# Mutating a nanobody against a DUF2294 family protein

The target was a DUF2294 family protein from a Solirubrobacterales bacterium: MSVQSGGTAGEAAAAEPREDVARSELQELAAAMVRFYKDAFGRGPTRARAYYVGSDTVIVLLEHSLTVAESNLAVLGEHQRLRDARVFFHYAVEGEMRSLVERVLGRRTVAFVSGIDTRQDLAAEIFTLAPEPDRGGRPR

The starting binder was a 114-residue nanobody: QVQLVESGGGLVQAGGSLRLSCAASGSSIKDYIMGWYRQAPGKQRELVAAILRNGLTGYADSVKGRFTLSRDNAKNTVYLQMNSLKPEDTAVYYCNVLDEGLYWGQGTQVTVSS

Here is the predicted structure of the unmutated complex.
Amino acid sequence: MSVQSGGTAGEAAAAEPREDVARSELQELAAAMVRFYKDAFGRGPTRARAYYVGSDTVIVLLEHSLTVAESNLAVLGEHQRLRDARVFFHYAVEGEMRSLVERVLGRRTVAFVSGIDTRQDLAAEIFTLAPEPDRGGRPR
Amino acid sequence: QVQLVESGGGLVQAGGSLRLSCAASGSSIKDYIMGWYRQAPGKQRELVAAILRNGLTGYADSVKGRFTLSRDNAKNTVYLQMNSLKPEDTAVYYCNVLDEGLYWGQGTQVTVSS
Repeated sequence: MSVQSGGTAGEAAAAEPREDVARSELQELAAAMVRFYKDAFGRGPTRARAYYVGSDTVIVLLEHSLTVAESNLAVLGEHQRLRDARVFFHYAVEGEMRSLVERVLGRRTVAFVSGIDTRQDLAAEIFTLAPEPDRGGRPR
Repeated sequence: QVQLVESGGGLVQAGGSLRLSCAASGSSIKDYIMGWYRQAPGKQRELVAAILRNGLTGYADSVKGRFTLSRDNAKNTVYLQMNSLKPEDTAVYYCNVLDEGLYWGQGTQVTVSS
């Protein structure tokens, strides 16, 4: 078994510190968004997932966030009313959601797109991010 | 079951102000997402202002900066302060809850003359 001097080389770098930081940030973002949804809309989603897309986009998917009463509206076929109200509310709290993303990710947000599928009870919050000034050396 | 009654409408000159009230009974309004809607003749009813359970408020672009929604939990009432009114604000105004709001009240007429 060989030992390398001058520094440990050689393991395929275990998930790079940057990748571990990114995974941790996304987990924190998803959890923060669940708490925000519960506080603002009355029910937190049962599952949330966050993903980076390329270098400048983050997507948060939130499942089962409709309240019992909202689900009753959906069962009664009031989908357009419910979508319109939820999208209105999502954009009403855009500033708070942007601030949450900016705090957790440490990057400024640029664009925001929000929507909900009231039949599947799936909401999406999509943010584009300002370019990082220096990408190469930022583990965290 | 929550019951909602709108009031405070009237005739006002352009540039004037009105405060609408939405008085609730039967349940505490702090537990609901409350919204103000309006319907002008020949138009669809539109959501113009909402207050979320945590107290955050949102407004349609056409009324931002002019309308302010507030909630007084002690009086179980939601208010819509409408400033700098324009003729295009003329409508019947309704309040409702998202969570249980299948029914619409009579509303309160707001008429803004030029």

The site was mostly helical. Binder Ile33, Leu47, Ala50, Leu52 and Leu98 covered a hydrophobic patch built around target Phe41, Phe88 and Phe89, with the target's charged Asp39, Glu70, Arg81 and Glu96 nearby. Numbering is sequential along each chain, without an antibody scheme.

All structures and binding changes were computed, and none was confirmed by measurement. Each design was compared with its parent, the best design up to that point.

## Design 1

At first pass, mutating binder leucine 52 to valine and arginine 53 to lysine was predicted to hurt binding badly. In the parent's CDR2 loop, Leu52 lay against target Ala40, Phe41 and Phe89, while Arg53 hydrogen-bonded to target Ala40, backbone to backbone. Valine may have been too short to reach the rings, but no reliable pose emerged to show this.

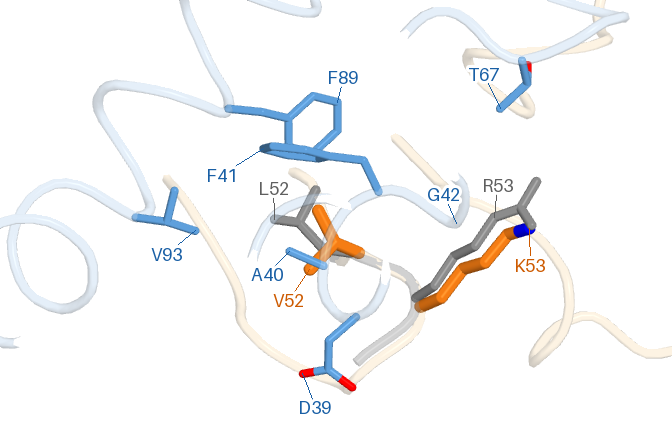
Leucine 52 to valine and arginine 53 to lysine, with old side chains gray, new ones orange, and target residues including Ala40, Phe41 and Phe89 blue. In every panel, a dashed line is a polar contact in that particular model; the text goes by what most predictions agree on, which may be fewer bonds.

## Design 2

For the variant taking isoleucine 33 to asparagine and leucine 56 to proline, predicted binding was far worse, and the binder could not be placed with confidence. Ile33 in CDR1 had contacted target Phe41 and Phe89, and Leu56 in CDR2 had met target Val93 and Glu96. A polar amide probably suited the aromatic patch poorly, and proline may have distorted CDR2.

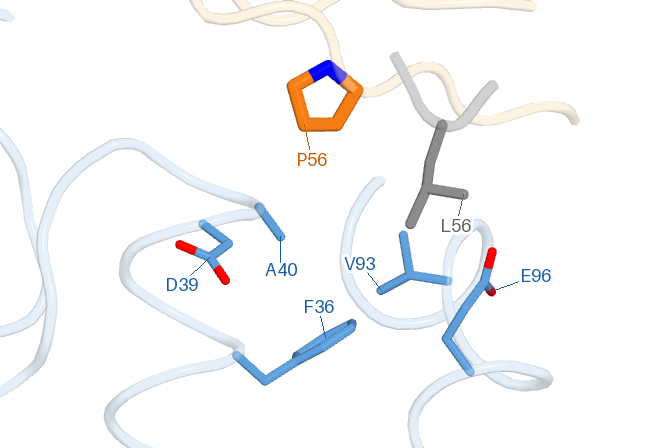
Leucine 56 to proline, near target Phe36, Val93 and Glu96.

## Design 3

The design combining isoleucine 33 to asparagine with asparagine 54 to aspartate, set against the parent, was a much weaker predicted binder. Its pose was uncertain. Asn54 in CDR2 had hydrogen-bonded to target Asp39, so aspartate plausibly added charge repulsion to the loss of hydrophobic Ile33.

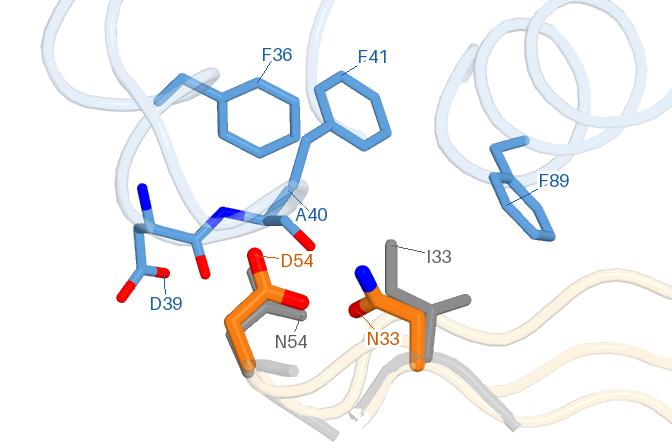
Isoleucine 33 to asparagine and asparagine 54 to aspartate, laid onto the parent's pose near target Asp39, Phe41 and Phe89.

## Design 4

Following mutation of isoleucine 33 to threonine and leucine 52 to valine, the modelled complex was far less stable, with no dependable pose. Both original side chains had rested on target Phe41 and Phe89, so shrinking them may have left those rings poorly covered.

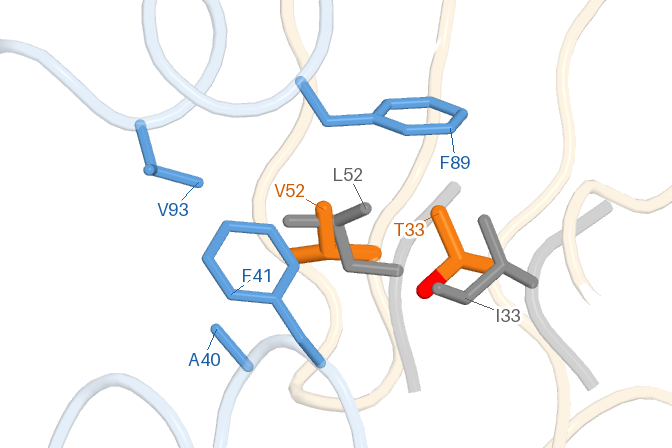
Isoleucine 33 to threonine and leucine 52 to valine, near target Phe41 and Phe89.

## Design 5

Changing arginine 53 to lysine and glycine 58 to valine was predicted to hurt binding greatly. Gly58 in CDR2 had only grazed target Phe88 and Ala92. Valine might have crowded that spot, or lysine might have substituted poorly for arginine, but without a trustworthy pose the cause stayed open.

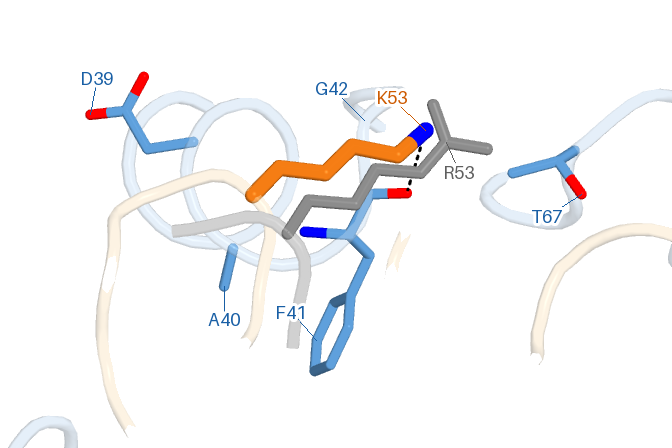
Arginine 53 to lysine, near target Asp39, Ala40 and Gly42.

## Design 6

For the CDR3 variant taking aspartate 99 to glycine and glutamate 100 to serine, the interface was predicted to bind better. Asp99 had sat against target Ala69, close to the likewise negative Glu70. Gly99 only brushed that surface, and Ser100 made no lasting contact, so relief of repulsion was a likely explanation, though neither mutation was tested alone. This design became the parent.

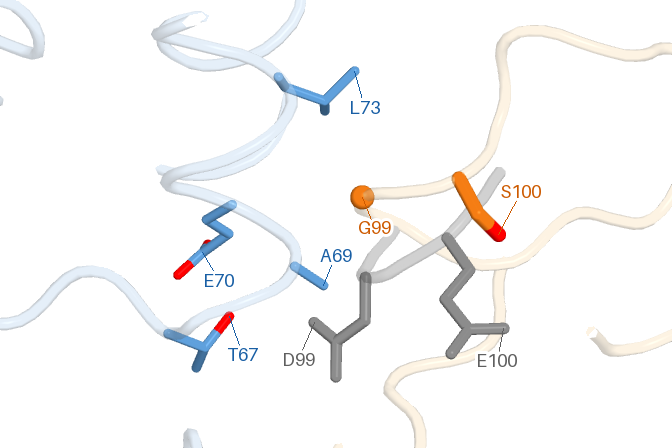
Aspartate 99 to glycine and glutamate 100 to serine, near target Ala69, Glu70 and Leu73.

## Design 7

The design with asparagine 54 to threonine and leucine 102 to phenylalanine was a far weaker predicted binder than its parent, and had no convincing pose. Threonine may have lost Asn54's hydrogen bond to target Asp39. Phenylalanine may have fitted poorly where CDR3's Leu102 had met target Leu76 and Glu78.

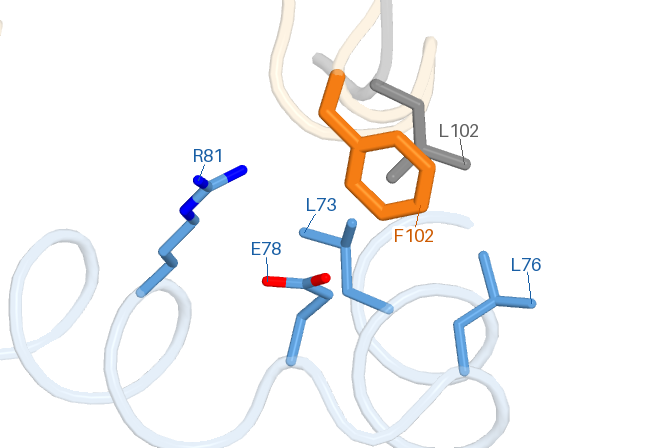
Leucine 102 to phenylalanine, near target Leu73, Leu76, Glu78 and Arg81.

## Design 8

Following mutation of leucine 56 to serine and glycine 99 to methionine, the computed complex was much more stable. Leu56 had leaned on target Phe36, Val93 and Glu96, whereas Ser56 hydrogen-bonded to Glu96. A small hydroxyl plausibly suited that carboxylate better. Met99 only skimmed target Ala69, but it could have contributed, since CDR3 contacts shifted: Leu98 traded target Phe89 for Ala69, and Leu102 left target Leu76. Both mutations were carried forward.

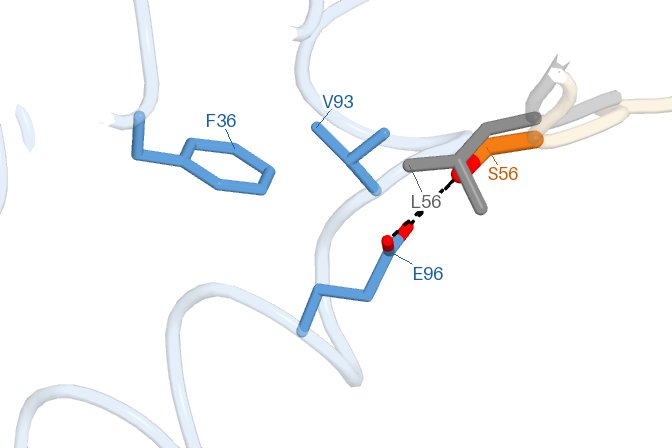
Leucine 56 to serine, near target Phe36, Val93 and Glu96.

## Design 9

Mutating arginine 53 to leucine and glycine 58 to proline was expected to hurt binding severely. The parent's Arg53 held target Ala40 through a backbone hydrogen bond, which depends on loop shape. Rigid proline in place of flexible glycine may have altered that shape, although the pose was too uncertain to tell.

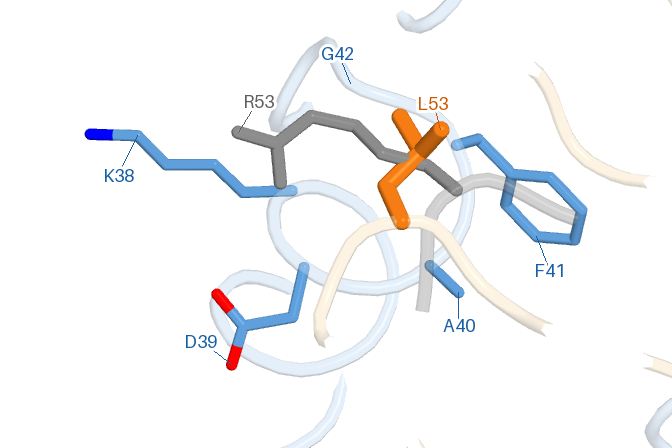
Arginine 53 to leucine, near target Lys38, Asp39 and Ala40.

## Design 10

For the variant taking isoleucine 33 to leucine and glycine 101 to aspartate, predicted binding was worse. Leu33 kept target Phe89 but lost Phe41, while binder Arg53 gained contact with target Phe41 and Gly42. Asp101 in CDR3, like the glycine, scarcely reached target Ala69. Isoleucine's branching may have fitted the rings better, but a cost from aspartate could not be excluded.

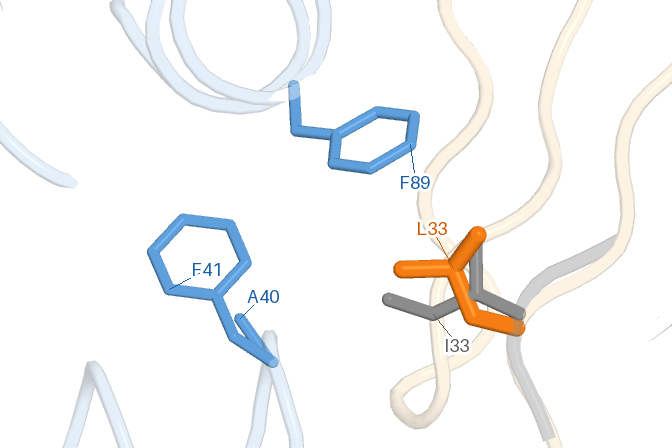
Isoleucine 33 to leucine, near target Ala40, Phe41 and Phe89.

## Design 11

The design pairing leucine 52 to isoleucine with glycine 101 to aspartate, set against the parent, was a much weaker predicted binder. Ile52 kept target Phe41 and Phe89 and added Ala40, Ala92 and Val93, while Asp101 stayed peripheral. The contacts did not explain the loss. Branching nearer the backbone might have strained CDR2, or aspartate might have been costly here and in design 10.

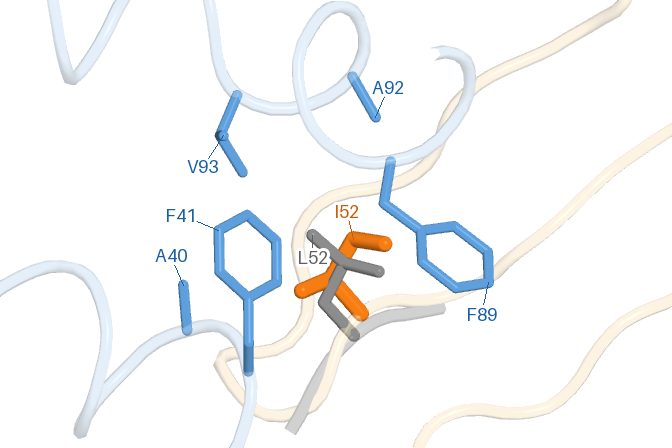
Leucine 52 to isoleucine, near target Phe41, Phe89, Ala92 and Val93.

## Design 12

Following mutation of serine 56 to lysine and methionine 99 to proline, the modelled complex was far less stable. Lys56 lay against target Val93 and Glu96, losing serine's hydrogen bond without forming a salt bridge. Pro99 pressed on target Ala69, Glu70 and Leu73, while binder Leu98 moved from target Ala69 and Glu70 to Phe89. The lost bond or a stiffer CDR3 may have outweighed the new packing.

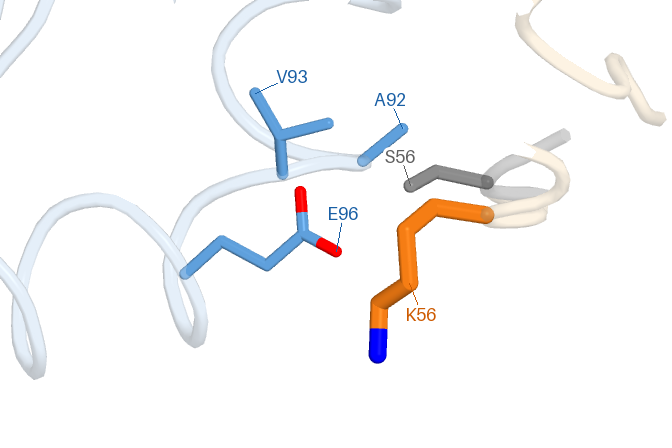
Serine 56 to lysine, near target Ala92, Val93 and Glu96.

## Design 13

Changing serine 100 to glutamate and leucine 102 to glutamate was predicted to help binding. Leu102 had no persistent contact in this parent, whereas Glu102 lay against target Leu73 and formed a salt bridge with Arg81. Glutamate's methylenes and charged tip seemed well matched to that mixed surface. The restored Glu100 hydrogen-bonded through its backbone to target Asn72, which Ser100 had only brushed. Both mutations entered the new parent.

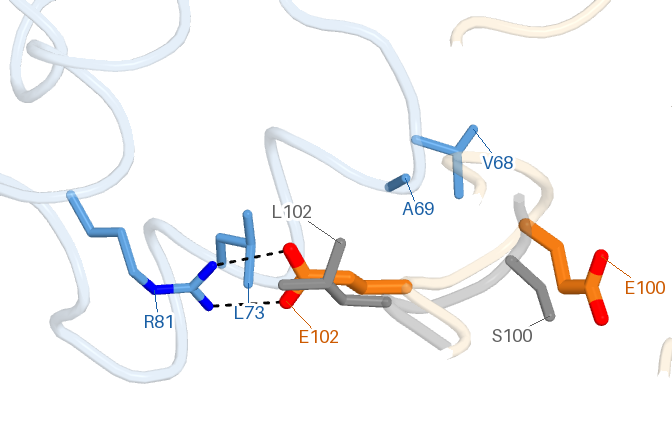
Serine 100 to glutamate and leucine 102 to glutamate, near target Ala69, Leu73 and Arg81.

## Design 14

For the variant taking leucine 52 to valine and asparagine 54 to proline, computed binding was far worse, and no credible pose was found. Valine again shortened a side chain facing target Phe41 and Phe89. Asn54 had shared a backbone hydrogen bond with target Asp39, which proline, rigid and lacking an amide hydrogen, may have disrupted.

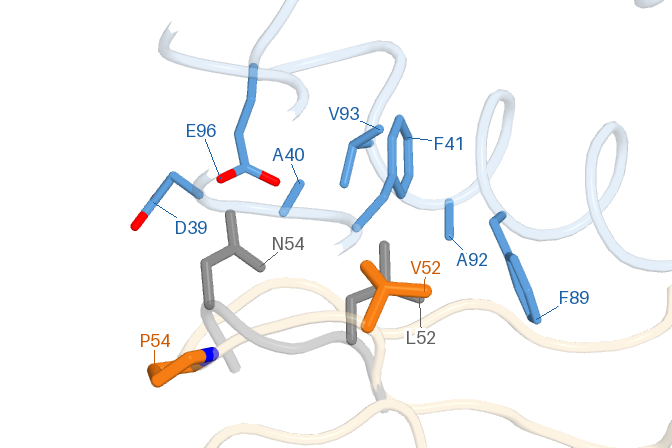
Leucine 52 to valine and asparagine 54 to proline, laid onto the parent's pose near target Asp39, Phe41 and Phe89.

## Design 15

The design with tyrosine 59 to arginine and glutamate 100 to lysine was a far weaker predicted binder than its parent. CDR2 position 59 only grazed target Phe88 with either residue. Lys100 lost the backbone bond to target Asn72, and binder Glu102 slipped off target Leu73. CDR3 may have shifted, though either new positive charge could have been responsible.

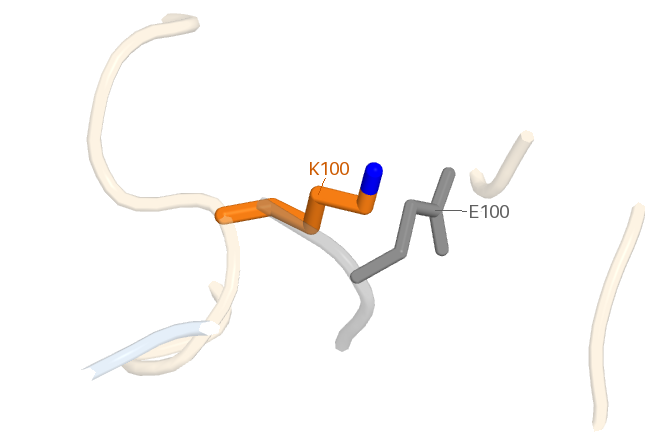
Glutamate 100 to lysine, with the parent laid onto the new pose and no target residue close enough to draw.

## What this target wants from a binder

Design 13 was the best overall, with a confidently modelled interface and far better predicted binding than the start. Its net mutations were leucine 56 to serine, aspartate 99 to methionine and leucine 102 to glutamate.

Its sequence was: QVQLVESGGGLVQAGGSLRLSCAASGSSIKDYIMGWYRQAPGKQRELVAAILRNGSTGYADSVKGRFTLSRDNAKNTVYLQMNSLKPEDTAVYYCNVLMEGEYWGQGTQVTVSS

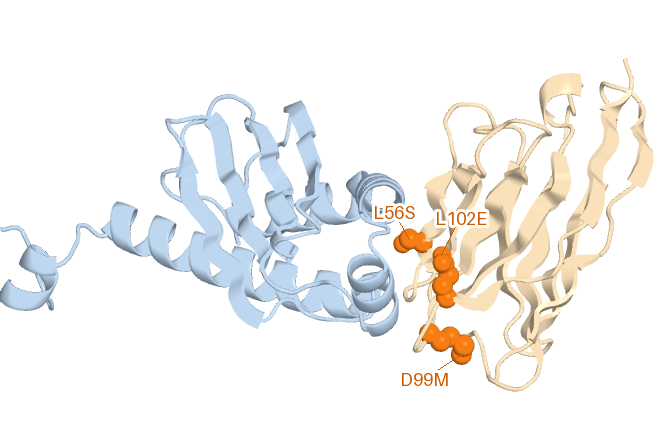
The final complex, with the target pale blue, the binder pale orange and side chains differing from the start as orange spheres.

The predictions favored a hydrophobic center, with binder Ile33 and Leu52 on target Phe41 and Phe89, supported by Leu47, Ala50 and Leu98. Around it they favored matched polar partners: binder Arg53 salt-bridging target Asp39, the Arg53 and Asn54 backbones pairing with target Ala40 and Asp39, and a small hydroxyl at 56 facing target Glu96. In CDR3 they favored Glu100's backbone against target Asn72 and a carboxylate at 102 facing target Arg81.

They disfavored smaller, more polar or differently branched residues at binder positions 33 and 52, acids at 54 or 99 beside target acids, prolines in the contacting loops, and designs carrying Asp101 or both Arg59 and Lys100. Because mutations always came in pairs, each single-position preference remained an inference.